# Side-chain swaps in a minibinder against RecX

The target was the bacterial regulatory protein RecX.

Target sequence: MSAQLTDEEALNRVASYCSAAEHCRAEVNEKLQRWGIAYETIARILERLETEKYIDDERYCRAFVNDKFRFAKWGKMKIAQGLYMKKIPSDVAWRHLNEIDEEEYLSILRDLLASKRKSIHAKDDYELNGKLMRFAVSRGFELKDIRRCIEIPEEEEQFS

Starting binder: RRRFDEFDEEFELYLEAILEDAGGEDFAAAFAMFLRFFRIFLLSRGVDDREEIARYFRRWYRLFLRIYRRHYR

Co-folded model of the target and the binder:
Amino acid sequence: MSAQLTDEEALNRVASYCSAAEHCRAEVNEKLQRWGIAYETIARILERLETEKYIDDERYCRAFVNDKFRFAKWGKMKIAQGLYMKKIPSDVAWRHLNEIDEEEYLSILRDLLASKRKSIHAKDDYELNGKLMRFAVSRGFELKDIRRCIEIPEEEEQFS
Amino acid sequence: RRRFDEFDEEFELYLEAILEDAGGEDFAAAFAMFLRFFRIFLLSRGVDDREEIARYFRRWYRLFLRIYRRHYR
């Protein structure tokens, strides 16, 4: 009855979904499953959507990395976790993550640390730096980058 | 000479921060989170040797249990 869609009806509905916003293959697969679409039909629809470029996991990955880095201010480890949950292959994910400009990446991290420093209560610099490090790790930044930003904070953090 | 491994220090900090933020998770959910971070962490550091991965798992699983007990008693 009305719960059973033809292949074309399901395709039209999901194509509209993909046109409204960028989605990865995994998100579309989950959506079709929630609509009750049969397994074999899902496979055909996904292949069609990829062929016609309604979805493209490379394009999705690039957009996800840019969005999370620039606007959510996530470090690479946290972005990588998000992409893993989206079933993006590790080699694709790290190719795009490694394209982030190093100076821009460290600038974002320094800004986050400067902002966080204002809200930290610490008795000395050792305790302060420990709290900053744990905060930055929780945002997905790597220890090697965090240490560089903490070790040269005076000129950049005092310049306001 | 003793072997020094910064991965142990970094992973502990990462795991403590993530599990502290999660708060109140049951063991299955916390363990799934541990496994996800464990895999992503080793991949990002280029660790792909199966014996080396197994050694890290045994060490860091004990670390996970210690942290979990502190947060989820």

Every structure and outcome described here was predicted by computation, not measured.

## 1. Positions 9, 10 and 14

Swapping binder glutamate 9 to arginine, glutamate 10 to aspartate and tyrosine 14 to phenylalanine weakened the modelled interaction. The variant could not be placed reliably on RecX. Glu9 had formed a salt bridge with the target's Arg147, so charge reversal plausibly hurt, although no swap was isolated.

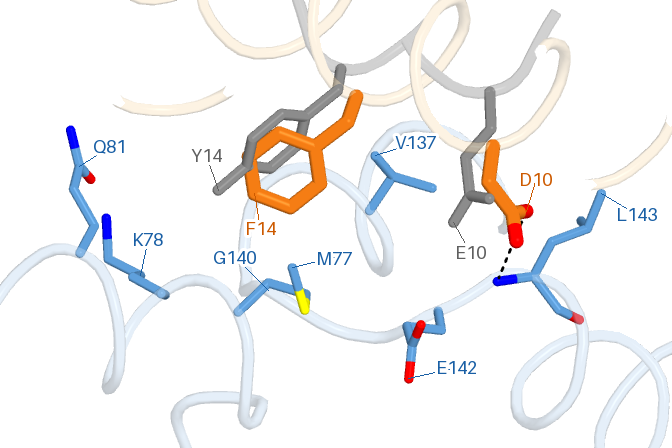
Tyrosine 14 to phenylalanine and glutamate 10 to aspartate near RecX Met77, Val137 and Leu143, with old side chains gray, new ones orange and target residues blue. Throughout, dashed lines are the polar contacts of just the one model drawn; the text follows the consensus of the predictions, so the two can differ.

## 2. Positions 14 and 17

With tyrosine 14 to phenylalanine and alanine 17 to tyrosine, the modelled interaction again got weaker, leaving the binding position uncertain. In the parent, these first-helix residues lay against RecX Met77, Val137 and Gly140, and against Ser138, respectively. The missing hydroxyl at 14 or the bulk at 17 could have been responsible.

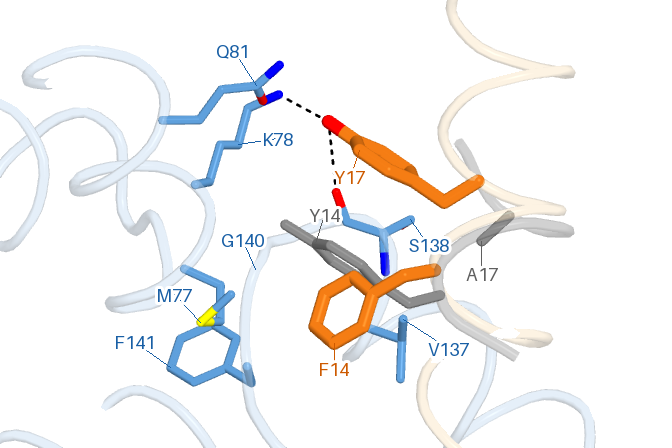
Tyrosine 14 to phenylalanine and alanine 17 to tyrosine, with RecX Met77, Val137 and Ser138.

## 3. Positions 10 and 39

Glutamate 10 to aspartate with arginine 39 to glutamine gave a weaker modelled interaction and no dependable placement. Glu10 had hydrogen-bonded to the backbone of RecX Leu143, while Arg39 only grazed the target's Tyr84. These contacts did not reveal which swap mattered.

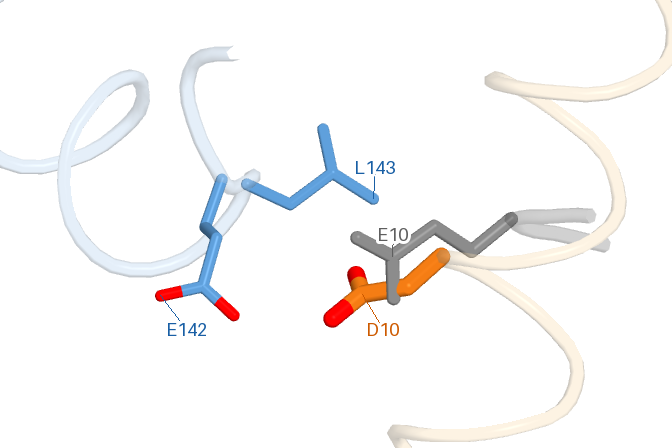
Glutamate 10 to aspartate beside RecX Glu142 and Leu143.

## 4. Positions 13 and 17

The modelled interaction weakened after leucine 13 to valine and alanine 17 to serine, and the complex became uncertain. Leu13 had rested on RecX Met133, and Ala17 on its Ser138. Shortening one side chain and making the other polar may have eroded this packing.

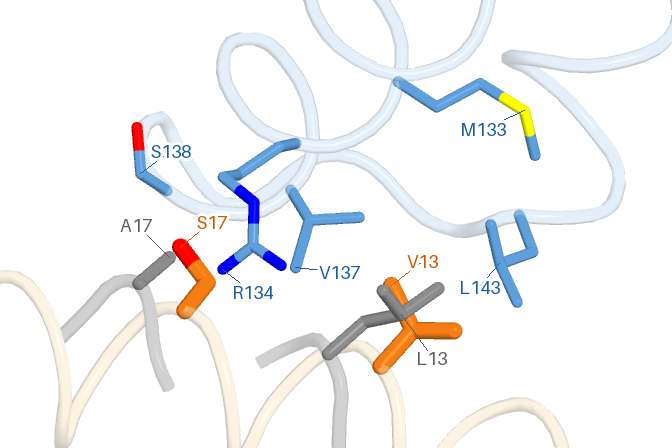
Leucine 13 to valine and alanine 17 to serine, facing RecX Met133, Val137 and Ser138.

## 5. Positions 18, 36 and 45

Isoleucine 18 to leucine, arginine 36 to lysine and arginine 45 to alanine together made the modelled interaction weaker. No trustworthy arrangement emerged. Ile18 had lacked a stable target contact, whereas Arg36 lay on RecX Tyr84 and Met85, and Arg45 formed a salt bridge with its Glu142, which alanine could not replace.

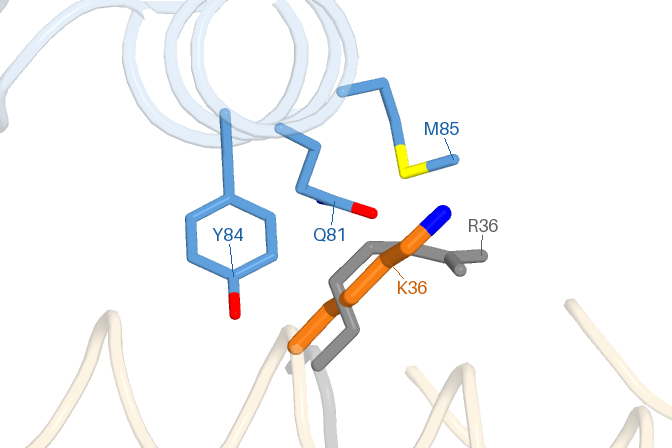
Arginine 36 to lysine, overlaid on the parent's pose, near RecX Gln81, Tyr84 and Met85.

## 6. Positions 40 and 44

A weaker modelled interaction, without a well-defined complex, followed isoleucine 40 to phenylalanine and serine 44 to glutamate. On the binder's second helix, Ile40 had nestled against RecX Ala80, Gln81 and Tyr84, and Ser44 against its Trp94. A ring or a carboxylate may have crowded this largely nonpolar surface.

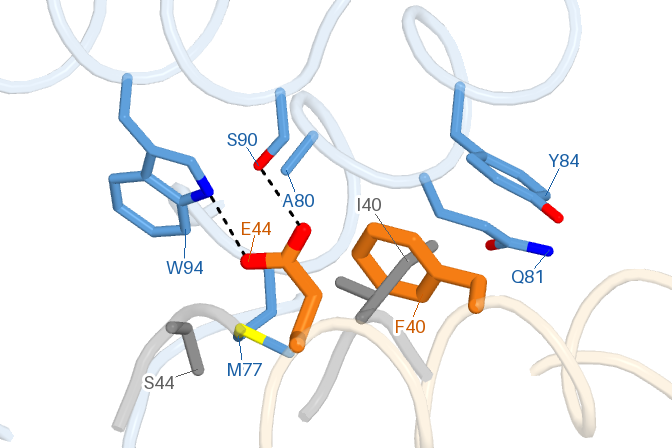
Isoleucine 40 to phenylalanine and serine 44 to glutamate, with RecX Ala80, Tyr84 and Trp94.

## 7. Positions 36 and 39

Arginine 36 to methionine and arginine 39 to glutamate made the modelled interaction much stronger. Met36 kept the contacts with RecX Tyr84 and Met85 and added its Gln81, while Glu39 merely brushed the target's Tyr84 and Ser90. A flexible, uncharged chain probably suited that patch, though shedding positive charge at either position could have helped. This variant became the parent.

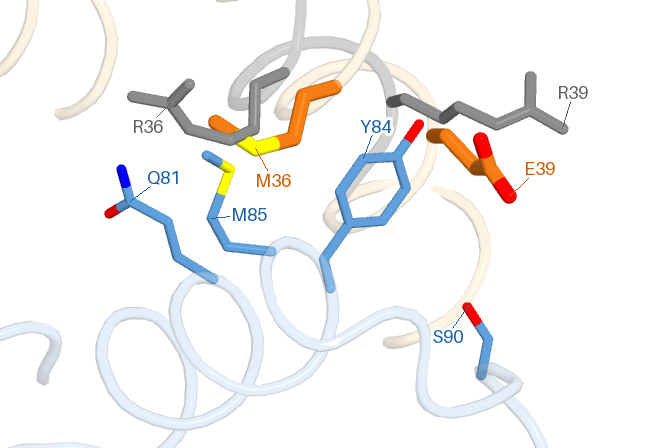
Arginine 36 to methionine and arginine 39 to glutamate, with RecX Gln81, Tyr84, Met85 and Ser90.

## 8. Positions 6 and 39

After glutamate 6 to leucine and glutamate 39 to aspartate, the modelled interaction was far weaker, and the binder had no reliable placement. Both glutamates had made only marginal contact, Glu6 with RecX Arg147 and Glu39 with its Tyr84 and Ser90, leaving the size of the loss unexplained.

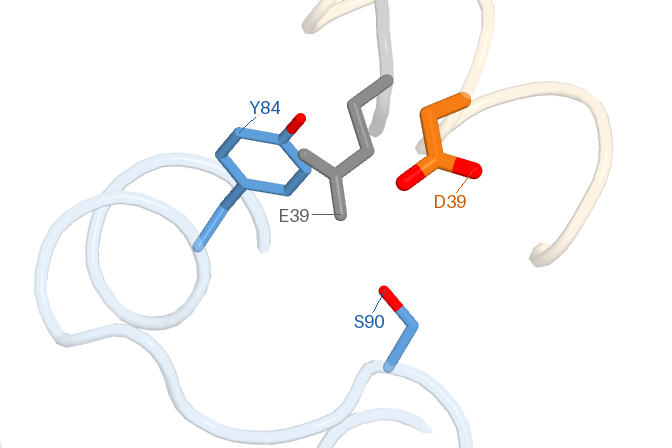
Glutamate 39 to aspartate near RecX Tyr84 and Ser90.

## 9. Positions 17 and 43

Alanine 17 to valine and leucine 43 to arginine strengthened the modelled interaction. Val17 reached RecX Val137 as well as Ser138, suggesting room for modest nonpolar bulk. Where Leu43 had skimmed the target's Ser90, Arg43 hydrogen-bonded to it and leaned on neighbouring Trp94. Both swaps were retained.

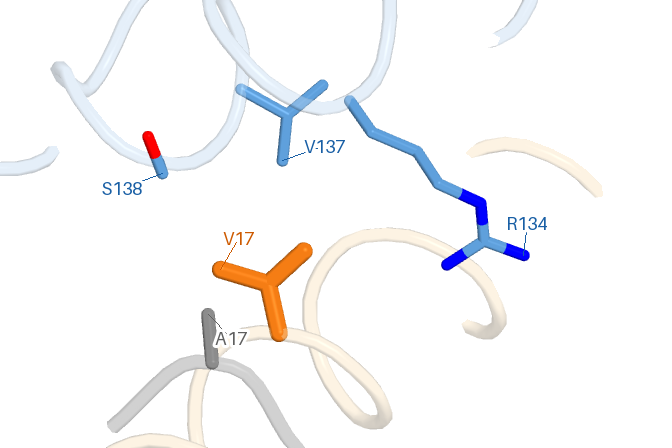
Alanine 17 to valine against RecX Arg134, Val137 and Ser138.

## 10. Positions 13 and 39

The modelled interaction got weaker with leucine 13 to alanine and glutamate 39 to glutamine. Leu13 had covered RecX Met133 and Val137, but alanine scarcely reached the latter. Gln39 gained a hydrogen bond to the target's Tyr84, which apparently did not offset the lost packing or charge.

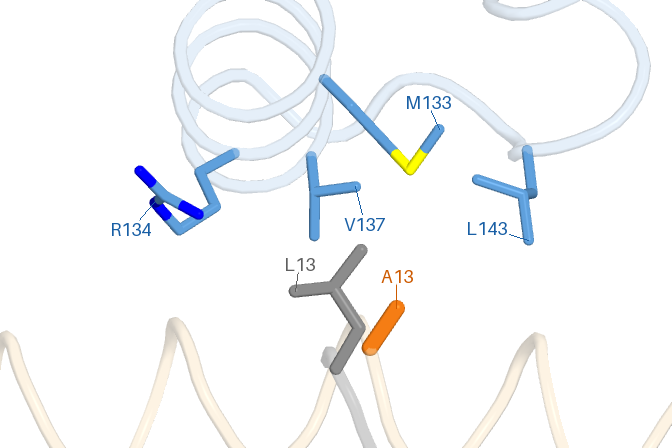
Leucine 13 to alanine, with RecX Met133, Val137 and Leu143.

## 11. Positions 1 and 10

Arginine 1 to tyrosine with glutamate 10 to methionine left the modelled interaction much weaker. Position 1 made no lasting contact in either form. Met10 lay against RecX Glu142 and Leu143 but lost the hydrogen bond to the Leu143 backbone, and binder Tyr14 came away from the target's Met77 and Val137. The carboxylate had probably anchored the first helix.

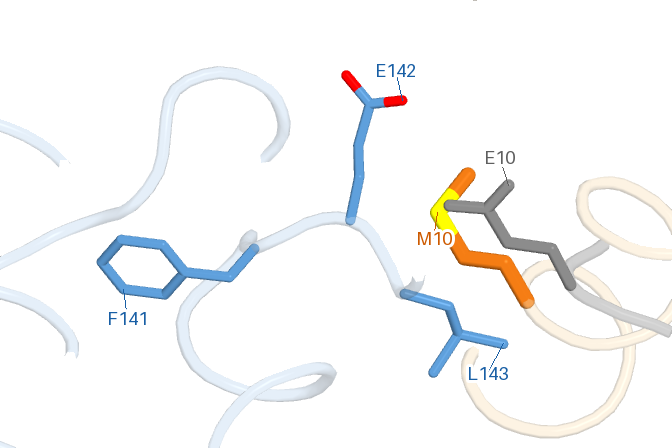
Glutamate 10 to methionine beside RecX Phe141, Glu142 and Leu143.

## 12. Positions 10 and 16

Glutamate 10 to aspartate and glutamate 16 to aspartate produced a stronger modelled interaction and were carried forward. Asp10 preserved the backbone hydrogen bond to RecX Leu143 despite approaching the like-charged Glu142, and Asp16 kept the salt bridge to the target's Arg134. The shorter chains may have seated the helix more closely. Asp10 had also appeared in trials 1 and 3, so its effect seemed to depend on context.

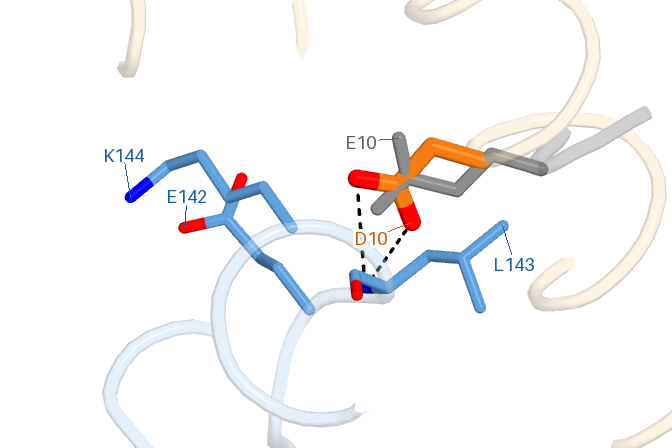
Glutamate 10 to aspartate, with RecX Glu142, Leu143 and Lys144.

## 13. Positions 3, 6 and 37

The modelled interaction grew stronger with arginine 3 to proline, glutamate 6 to glutamine and phenylalanine 37 to leucine. Pro3 had no steady target contact, Gln6 newly grazed RecX Leu143, Lys144 and Arg147, and Leu37 replaced phenylalanine against its Gln81. The benefit may have been indirect, since binder Asp10 gained a hydrogen bond to the target's Lys144 backbone and binder Tyr14 one to Gln81. All three swaps entered the parent.

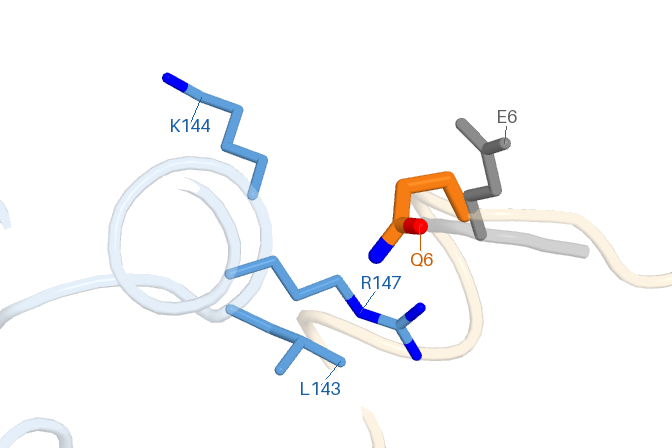
Glutamate 6 to glutamine near RecX Leu143, Lys144 and Arg147.

## 14. Positions 45 and 71

Arginine 45 to alanine and histidine 71 to leucine sharply weakened the modelled interaction. Position 71, in the third helix, had no steady target contact either way. Ala45 gave up the salt bridge to RecX Glu142 and the packing on its Lys144, and binder Glu9 lost the target's Arg147. Together with trial 5, this suggested that Arg45 mattered, although it was never swapped alone.

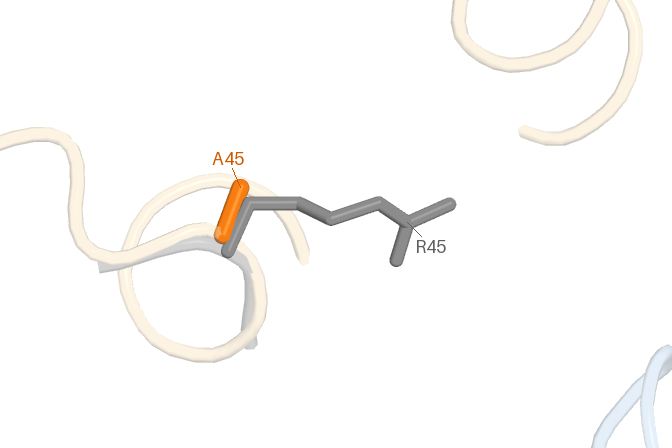
Arginine 45 to alanine, with the old binder overlaid on the new pose and no target residue near enough to draw.

## 15. Positions 6 and 14

Glutamine 6 to glutamate and tyrosine 14 to tryptophan left the modelled interaction essentially unchanged. Glu6 formed a salt bridge with RecX Arg147. Trp14 kept tyrosine's packing and traded its hydrogen bond to the target's Gln81 for one to the Phe141 backbone. Losses elsewhere, including binder Leu37's contact with Gln81, may have cancelled any gain. The parent was kept.

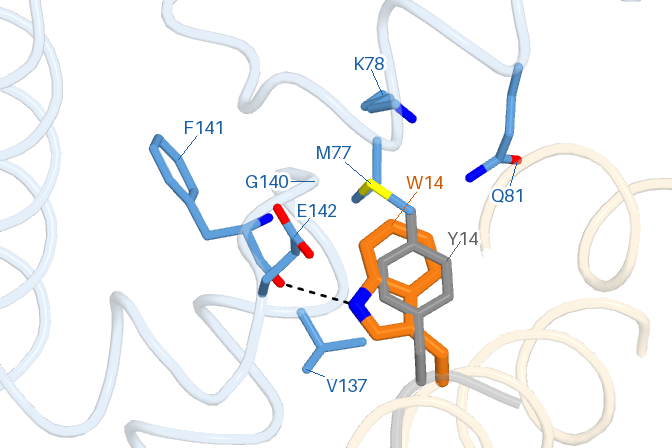
Tyrosine 14 to tryptophan among RecX Met77, Gln81, Val137 and Phe141.

## 16. Positions 21 and 56

With aspartate 21 to glutamate and tyrosine 56 to arginine, the modelled interaction got stronger, and both swaps were adopted. The longer Glu21 settled against RecX Ser138, which aspartate had hardly reached, and binder Ser44 gained the target's Met77. Position 56 made no steady contact before or after, but an indirect contribution could not be excluded.

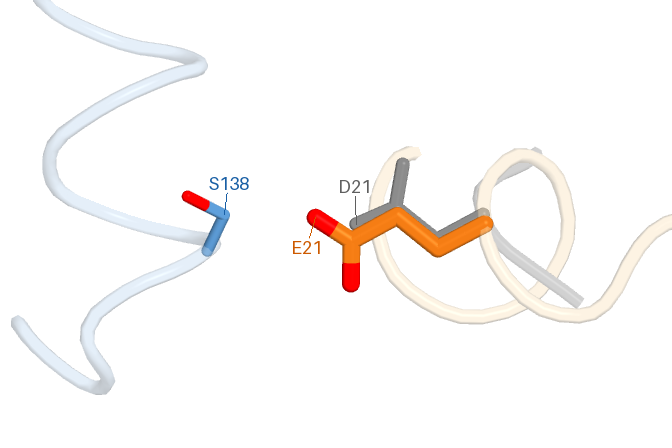
Aspartate 21 to glutamate beside RecX Ser138.

## What the predictions favored against RecX

The best design combined the swaps of trials 7, 9, 12, 13 and 16. Its interface was predicted with confidence, and its modelled interaction was far stronger than that of the starting binder.

Final binder: RRPFDQFDEDFELYLDVILEEAGGEDFAAAFAMFLMLFEIFLRSRGVDDREEIARRFRRWYRLFLRIYRRHYR

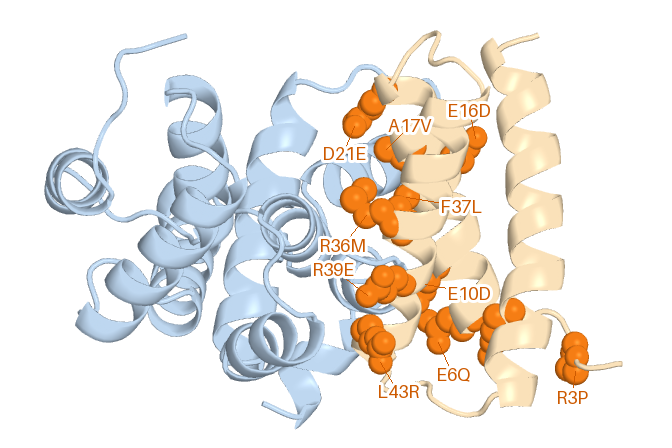
The final complex, with RecX pale blue, the binder pale orange and side chains that differ from the start as orange spheres.

On the binder's first helix, the predictions favored a nonpolar core of Leu13, Val17 and a hydrogen-bonding aromatic at 14, covering RecX Met77, Val137 and Leu143. Acids surrounded it, with Glu9 facing the target's Arg147, Asp10 its backbone near Lys144, Asp16 and Glu20 its Arg134, and Glu21 its Ser138.

On the second helix, they favored nonpolar Met36, Leu37, Ile40 and Phe41 across the target's Met77 to Tyr84, with a small Ser44 beside its Trp94. Arg43 reached RecX Ser90, and Arg45 paired with its Glu142.

Because swaps always came in groups, the cautions remained inferences. The predictions disfavored removing the acid at 9 or 10, shrinking Leu13, placing phenylalanine at 14 or tyrosine or serine at 17, enlarging positions 40 and 44 together, and truncating Arg45.